The target is a DUF6438 domain-containing protein from Hymenobacter.

Target sequence: MRHFLTLLLAASLCGCAAQAQQVPKPAKKATAAKKPKKQKSKAAAPVEAAPAIIFSRTPCLGRCPHYTASIYPDGRVQYEGFQHAPLEGKREFKISVSTVNTILFQAREMNFAKLPKTYSDGATDLPATSLSIRQAEGPATAVSVESGAPAELTNLLRYVEKQITDGLGVTADQ

Starting minibinder: SRRRRLEAMKRLLQEYQSYKNMSEEERQELERLLEQWVENGSEEDKRRFLEYFRELLEKYGSDAQGAYDYFASL

The two are predicted to dock like this:
Amino acid sequence: MRHFLTLLLAASLCGCAAQAQQVPKPAKKATAAKKPKKQKSKAAAPVEAAPAIIFSRTPCLGRCPHYTASIYPDGRVQYEGFQHAPLEGKREFKISVSTVNTILFQAREMNFAKLPKTYSDGATDLPATSLSIRQAEGPATAVSVESGAPAELTNLLRYVEKQITDGLGVTADQ
Amino acid sequence: SRRRRLEAMKRLLQEYQSYKNMSEEERQELERLLEQWVENGSEEDKRRFLEYFRELLEKYGSDAQGAYDYFASL
């Protein structure tokens, strides 16, 4: 382990060059820029798109964290924590688009849309972990887990929660 | 199955531009390390895979960081 850091410097220098392509093209578009590119007005469309992912933990009679997080395709996260949550109240932060795409990819690979809607063994007073996924084209589908989920779903739920708590700057609860 | 799991993990890698930008030799070595990890199931093989993957992300860009973090969480 003590040597892990030293070598990385070598890699950094070789990655250099190629990408520094400054745009050499002197764009000489004769644009009638009453407004430099009406695109400005179109690009300003608000981000009212539906979340791609909604992750929730429900309360219980004990010390169960209760929170929800909505994750948008561009990586925005809207979080609200309630009783026993890692943080109480509303927070907004951003995760990478890479993380969003990884979640959506894993959901496609496991056929999430075809999973049972609920995993439970009939015990009472158990909290649930819920995940809702909206793929690029199609309706949102959701699964609620109290117990008994297959490993790939359990791994995905753990991954999603870790991304949320890392974004909040706290440690994921058990 | 192991084979199906390996194929899914390879497909995850292939989703990212940084993977596409790697040399043929680098992609083959990364996939070889992944295959060793899936076949043997050892923490040592996992670590070797993740170390090499991290080096490649530093070289080609971190657009696949989500995939790295997912593999690390397994």
């Amino acid at each position: 382990m003590r040597h892990f850091l030293t070598l990385l410097l070598a890699a950094s220098l070789c990655g250099c060059a190629a990408q520094a392509q400054q745009v050499p093209k002197p764009a000489k578009k004769a644009t009638a820029a009453k407004k430099p590119k009406k695109q400005k007005s179109k690009a300003a469309a608000p981000v009212e798109a539906a979340p791609a992912i909604i992750f929730s933990r429900t309360p219980c009679l004990g010390r169960c964290p209760h929170y929800t997080a909505s994750i948008y395709p561009d990586g925005r996260v809207q979080y609200e924590g309630f009783q026993h949550a890692p943080l109480e109240g509303k927070r907004e932060f951003k995760i990478s688009v890479s993380t969003v795409n990884t979640i959506l990819f894993q959901a496609r690979e496991m056929n999430f849309a075809k999973l049972p809607k609920t995993y439970s063994d009939g015990a009472t007073d158990l909290p649930a972990t819920s995940l809702s996924i909206r793929q690029a084209e199609g309706p949102a589908t959701a699964v609620s887990v109290e117990s008994g989920a297959p490993a790939e779903l359990t791994n995905l739920l753990r991954y999603v929660e870790k991304q949320i708590t890392d974004g909040l700057g706290v440690t994921a609860d058990q | 199955s192991r084979r199906r799991r390996l194929e899914a993990m390879k497909r995850l890698l292939q989703e990212y531009q940084s993977y596409k930008n790697m040399s043929e030799e680098e992609r083959q070595e990364l996939e070889r390390l992944l295959e060793q990890w899936v076949e043997n199931g050892s923490e040592e093989d996992k670590r070797r895979f993740l170390e090499y993957f991290r080096e490649l992300l530093e070289k080609y860009g971190s657009d696949a960081q989500g995939a790295y973090d997912y593999f690390a969480s397994l």

All structures and binding outcomes here are computed predictions, not measurements.

The first step swaps Y to F at binder position 70. Y70, in the binder's fifth helix, rests against target T102, Q106 and Y159 and hydrogen-bonds to Q106. Modeling suggests that the binder loses affinity, so the starting design remains the baseline, the design each swap is built on and compared with. The variant has no reliable placement on the target. Phenylalanine keeps the ring but lacks the hydroxyl, so the bond to Q106 probably matters.

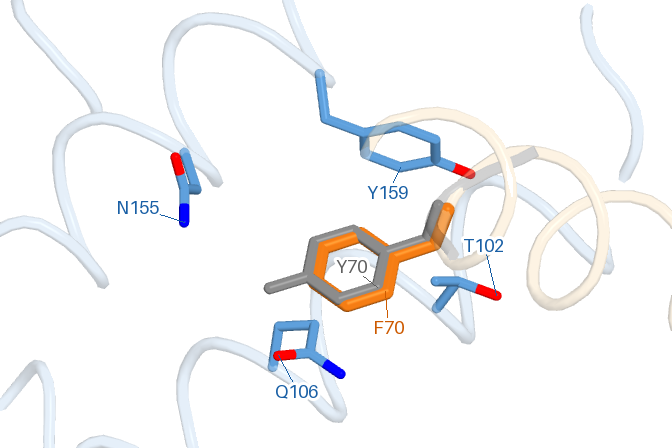
Y to F at position 70 near target T102, Q106, N155 and Y159, with the old side chain in gray, the new one in orange and target residues in blue. Only one of the repeated predictions is pictured each time, with dashes for its possible hydrogen bonds; the text goes by what most predictions agree on, which may be fewer bonds.

Next is R to L at position 11, in the first helix, where the arginine forms a salt bridge with target E109. The predicted effect on binding is a large impairment, and the baseline stays. The model cannot dock this variant with confidence. Leucine has no charge to offer E109, which likely explains the loss.

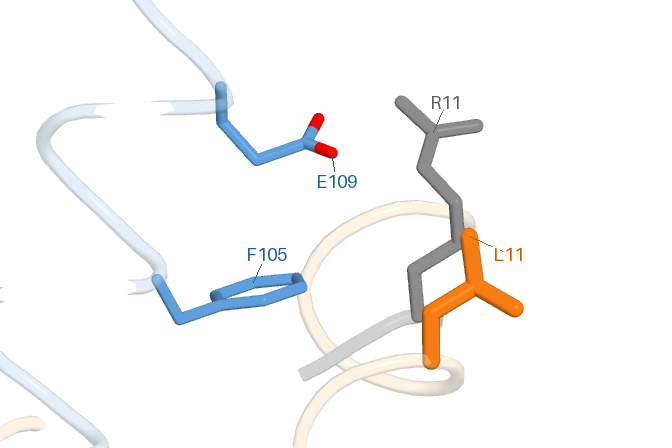
R to L at position 11, with target F105 and E109.

A to L at position 64 enlarges a fifth-helix residue that only grazes target S98. The computed call is worse, so alanine stays. No dependable binding geometry emerges. There may be too little room for leucine, though such a faint original contact says little about the cause.

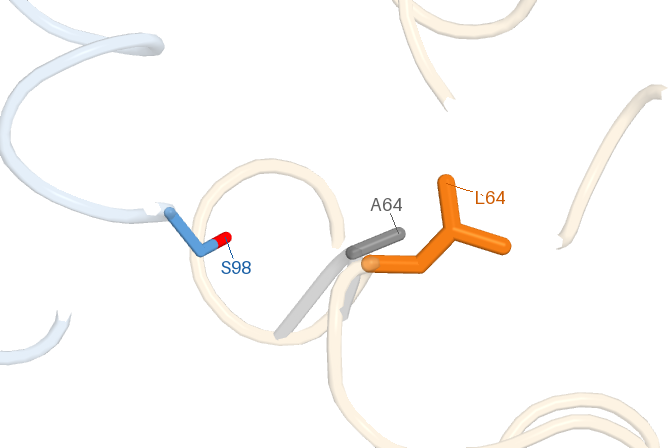
A to L at position 64, laid onto the earlier design's pose beside target S98.

Two residues along, the swap is G to V at position 66, where the glycine backbone hydrogen-bonds to target S98 and Y159. Modeling suggests a large gain in affinity, and V66 enters the baseline. Valine nestles against S98 and T99 in place of those bonds. Elsewhere, binder L12 loses touch with T102, and the backbone bonds from binder D63 to S98 and A67 to T102 disappear. A compact nonpolar side chain probably fills space that glycine leaves empty, and that seems to outweigh the lost contacts.

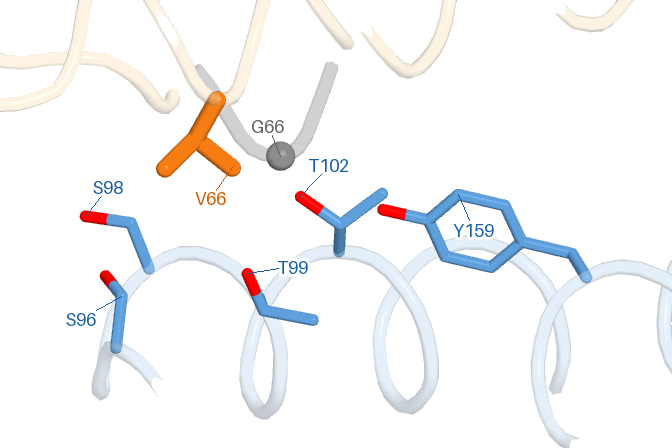
G to V at position 66, with target S96, S98, T99, T102 and Y159.

Back in the first helix, the binder is changed by L to S at position 12, whose leucine now leans only on target F105. What follows is a predicted enhancement of binding, and S12 is carried forward. Serine trades the F105 contact for a hydrogen bond to Q106. The target's amide can both donate and accept hydrogen bonds, so a small hydroxyl plausibly suits this spot better than a bulky hydrocarbon.

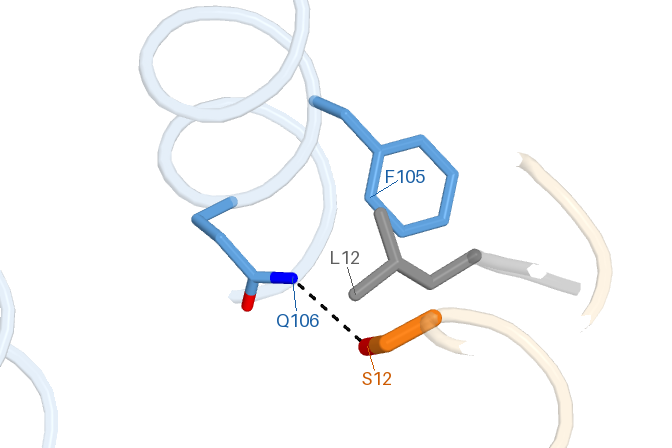
L to S at position 12, with target F105 and Q106.

V to L at position 66 lengthens the side chain lying against target S98 and T99. The prediction comes out far worse, and valine is kept. The model finds no convincing arrangement for the pair. Both residues are hydrophobic, so shape is the likely issue: leucine branches farther from the backbone and may overfill the space.

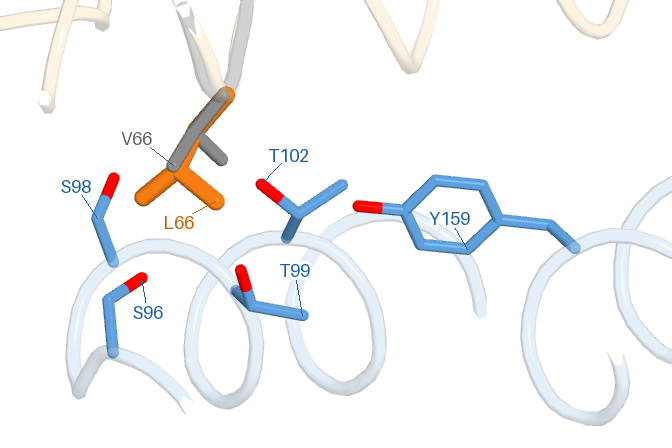
V to L at position 66, laid onto the earlier design's pose near target S96, S98, T99, T102 and Y159.

The next step is D to E at position 69, a fifth-helix residue that just brushes target Y159. Modeling suggests that the binder loses much of its affinity, so the swap is dropped. The binder moves to a different pose, in which E69 has no consistent partner. The charge is unchanged, which points to the added length, but the contacts don't show why it matters so much.

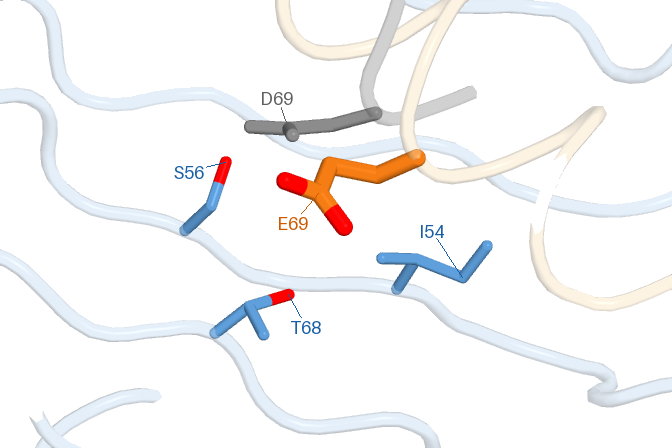
D to E at position 69, with the old binder laid onto the new pose and target I54, S56 and T68 drawn.

With V to D at position 66, an acid replaces the valine that meets target S98 and T99. Predicted binding is severely impaired, and the baseline is unchanged. The placement of the binder becomes uncertain. Aspartate is close to valine in size, but tucking a charge into this spot probably costs more in lost hydration than nearby hydroxyls can repay.

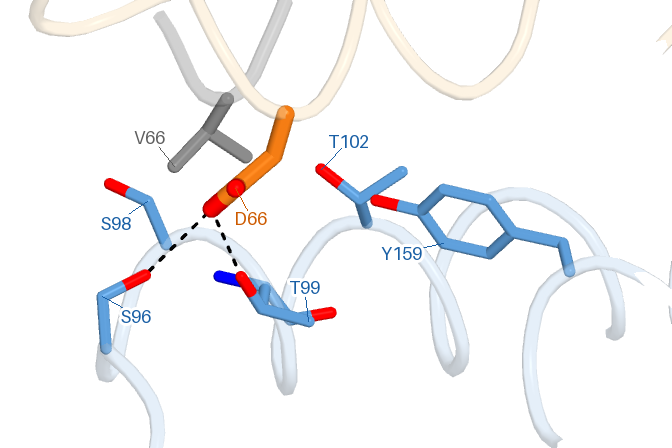
V to D at position 66, with target S96, S98, T99, T102 and Y159.

Y to H at position 70 changes the ring that contacts target T102, Q106 and Y159 and hydrogen-bonds to Q106. The modeled call is far worse, so tyrosine stays. No trustworthy pose results. Histidine can hydrogen-bond, but it is smaller and has less reach. Taken with the phenylalanine result, this suggests that the site needs both the full ring and the hydroxyl at its tip.

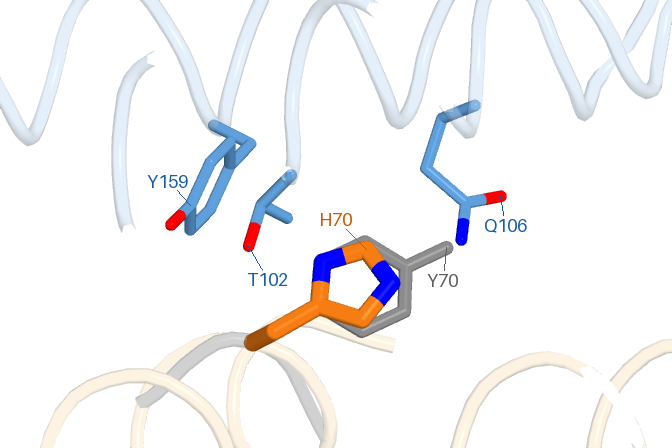
Y to H at position 70, laid onto the earlier design's pose near target T102, Q106 and Y159.

Now comes E to M at position 15, where the first-helix glutamate lies against target F105. Modeling suggests a steep drop in affinity, and the swap is discarded. The model cannot settle on a complex. Methionine is normally a good partner for an aromatic ring, so the glutamate may contribute something beyond packing, perhaps through its charge.

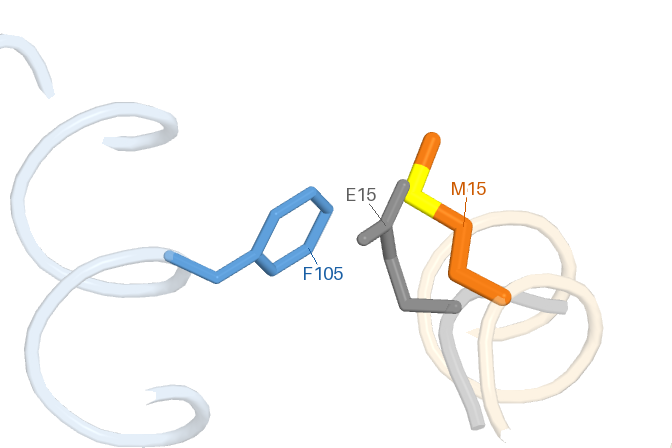
E to M at position 15, laid onto the earlier design's pose beside target F105.

The binder is next changed by Q to E at position 65, a fifth-helix residue with no lasting target contact. Binding is predicted to improve, and E65 joins the baseline. The glutamate makes no steady contact either, but binder D69, one turn away, gains a salt bridge to target K162 and a hydrogen bond to Q163. The benefit appears indirect: the added charge may favor a slightly different seating of the helix or of the D69 side chain.

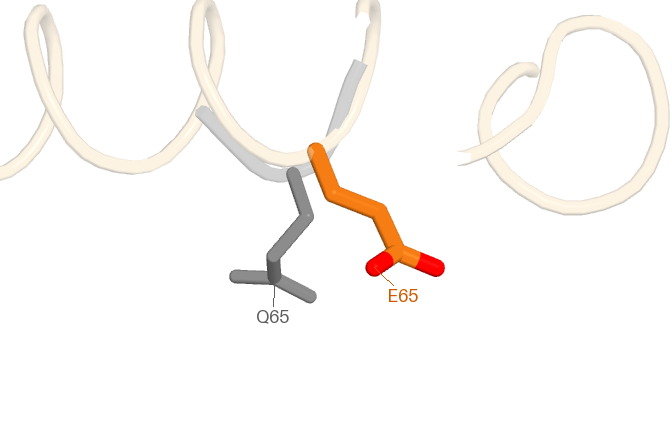
Q to E at position 65, with no target residue close enough to be drawn.

V to Q at position 66 puts a neutral amide where valine contacts target S98 and T99. The computed verdict is far worse, and V66 remains. This variant has no well-defined docking. Glutamine is both longer and more polar, and together with leucine and aspartate it suggests a snug space that takes a short, nonpolar side chain.

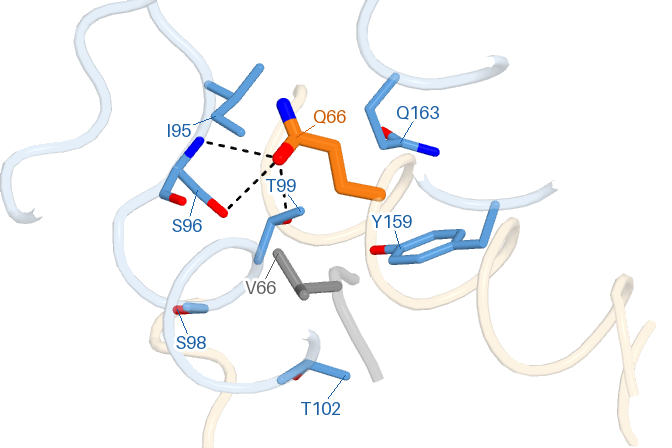
V to Q at position 66, laid out with target I95, S96, S98, T99, T102, Y159 and Q163.

D to E at position 69 comes up again, this time with the aspartate salt-bridged to target K162 and hydrogen-bonded to Q163. Modeling suggests a large loss of affinity, so D69 is retained. The model gives no credible pose. An extra methylene could carry the carboxylate past its partners, but the same swap also fared badly before those bonds appeared, so the longer side chain may simply fit poorly here.

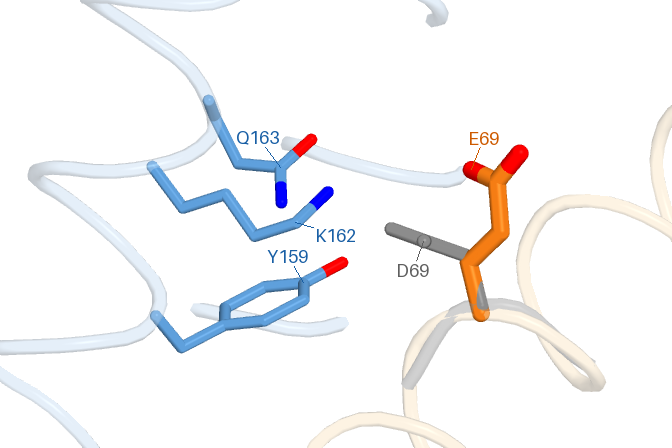
D to E at position 69, laid onto the earlier design's pose near target Y159, K162 and Q163.

The following step is E to L at position 15, replacing the glutamate beside target F105. The expected result is much weaker binding, and the baseline holds. Leucine still touches F105, and binder L74 picks up a contact with target N155. However, binder D63 loses a hydrogen bond it has been making to S98, and D69 loses its links to K162 and Q163. Removing the acid seems to disturb the way the fifth helix sits, even with the local contact preserved.

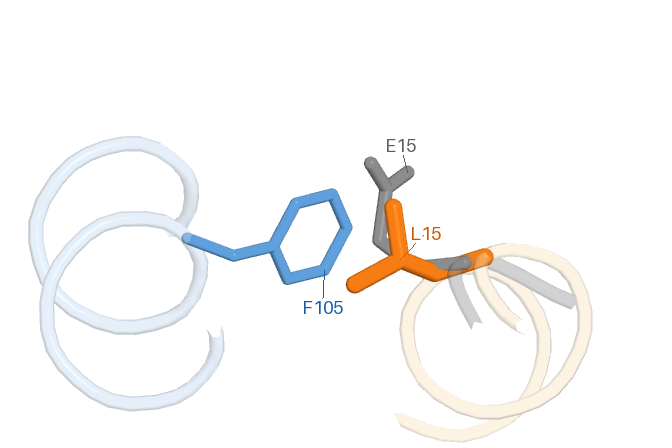
E to L at position 15, with target F105.

R to Q at position 11 alters the binder's side of the salt bridge with target E109. The predicted call is far worse, so arginine stays. The binder's position on the target is left unresolved. Glutamine is polar, yet it is no rescue where leucine also lost ground, which suggests that E109 needs a positive charge with enough reach.

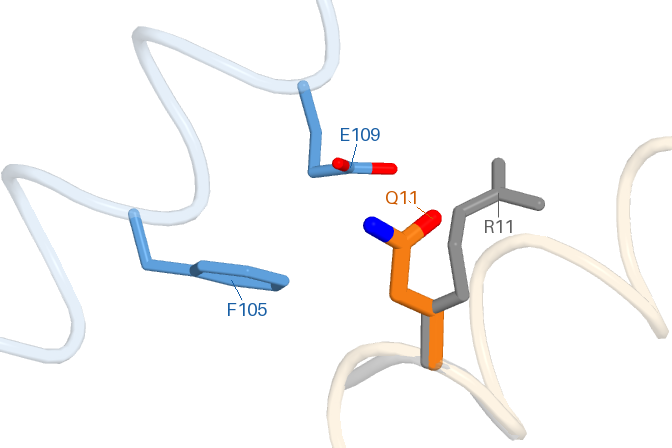
R to Q at position 11, laid onto the earlier design's pose near target F105 and E109.

Near the binder's C-terminus, the swap is S to L at position 73, where serine makes only glancing contact with target Y159. Modeling suggests that affinity falls sharply, and the swap is not kept. Leucine settles against target R158, Y159 and K162, while binder D69 loses its bonds to K162 and Q163. The added bulk probably crowds K162, buying nonpolar contact at the cost of more valuable polar interactions.

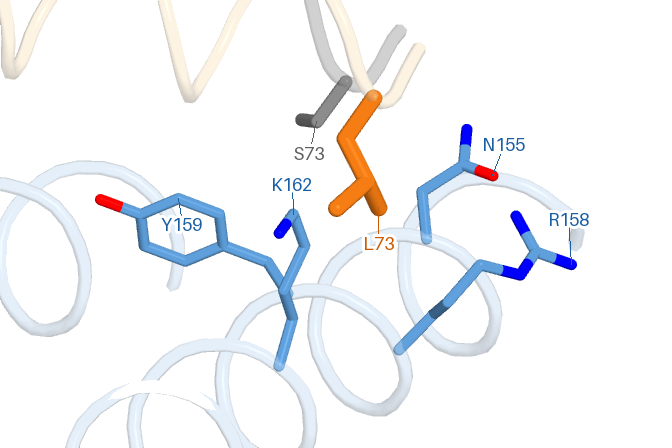
S to L at position 73, with target N155, R158, Y159 and K162.

The binder is then changed by S to A at position 12, where the serine hydrogen-bonds to target Q106. What follows is a large predicted impairment, so S12 stays. Alanine touches F105, as the original leucine did, and the binder shifts its pose. Since alanine is small too, serine's advantage likely comes from its hydroxyl rather than from relief of crowding alone.

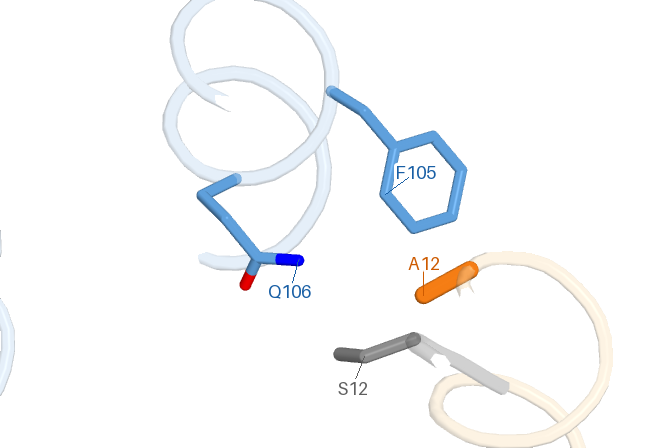
S to A at position 12, with target F105 and Q106.

E to D at position 15 shortens the acidic side chain next to target F105. The computed call is no real difference, and the baseline keeps E15. Aspartate maintains the F105 contact. Both acids are tolerated while methionine and leucine are not, so charge or polarity appears to matter more than length. The contacts reveal no charged partner that would explain this.

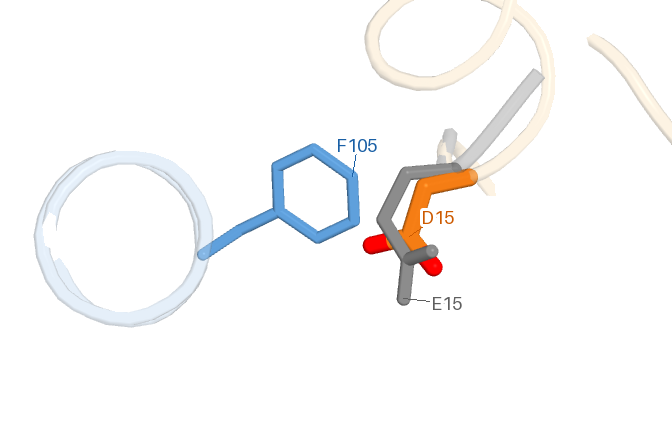
E to D at position 15, with target F105.

The best design overall carries three swaps: G to V at position 66, L to S at position 12 and Q to E at position 65. It is predicted to bind far better than the starting design, with a confidently modeled interface.

Final sequence: SRRRRLEAMKRSLQEYQSYKNMSEEERQELERLLEQWVENGSEEDKRRFLEYFRELLEKYGSDAEVAYDYFASL

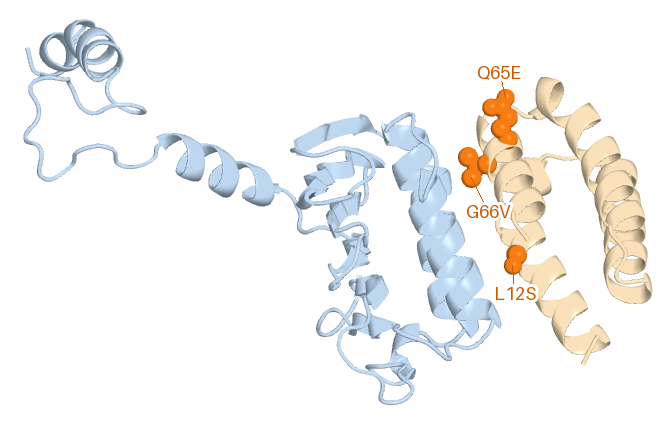
The whole final complex, with the target in pale blue, the binder in pale orange and the side chains that differ from the start as orange spheres.

The predictions favor a binder that covers the target's helical surface from S98 to E109 and reaches across to Y159, K162 and Q163. From the binder's first helix, they favor arginine at 11 for target E109, serine at 12 for Q106, and either acid at 15 beside F105. Binder Y16, in the adjoining loop, contacts and hydrogen-bonds to T102, though it was never varied.

From the fifth helix, they favor a compact valine at 66 against target S98 and T99, tyrosine at 70 spanning T102, Q106 and Y159, and the short aspartate at 69 for K162 and Q163. Glutamate at 65 appears to support that last pairing without a steady contact of its own. Binder D63, also never varied, hydrogen-bonds to S98.

The predictions disfavor neutralizing binder position 11, removing the hydroxyl at 12 or 70, lengthening 69, or putting anything longer or more polar than valine at 66. They also disfavor added hydrophobic bulk at 15, 64 and 73, even where it brings new contacts with the target.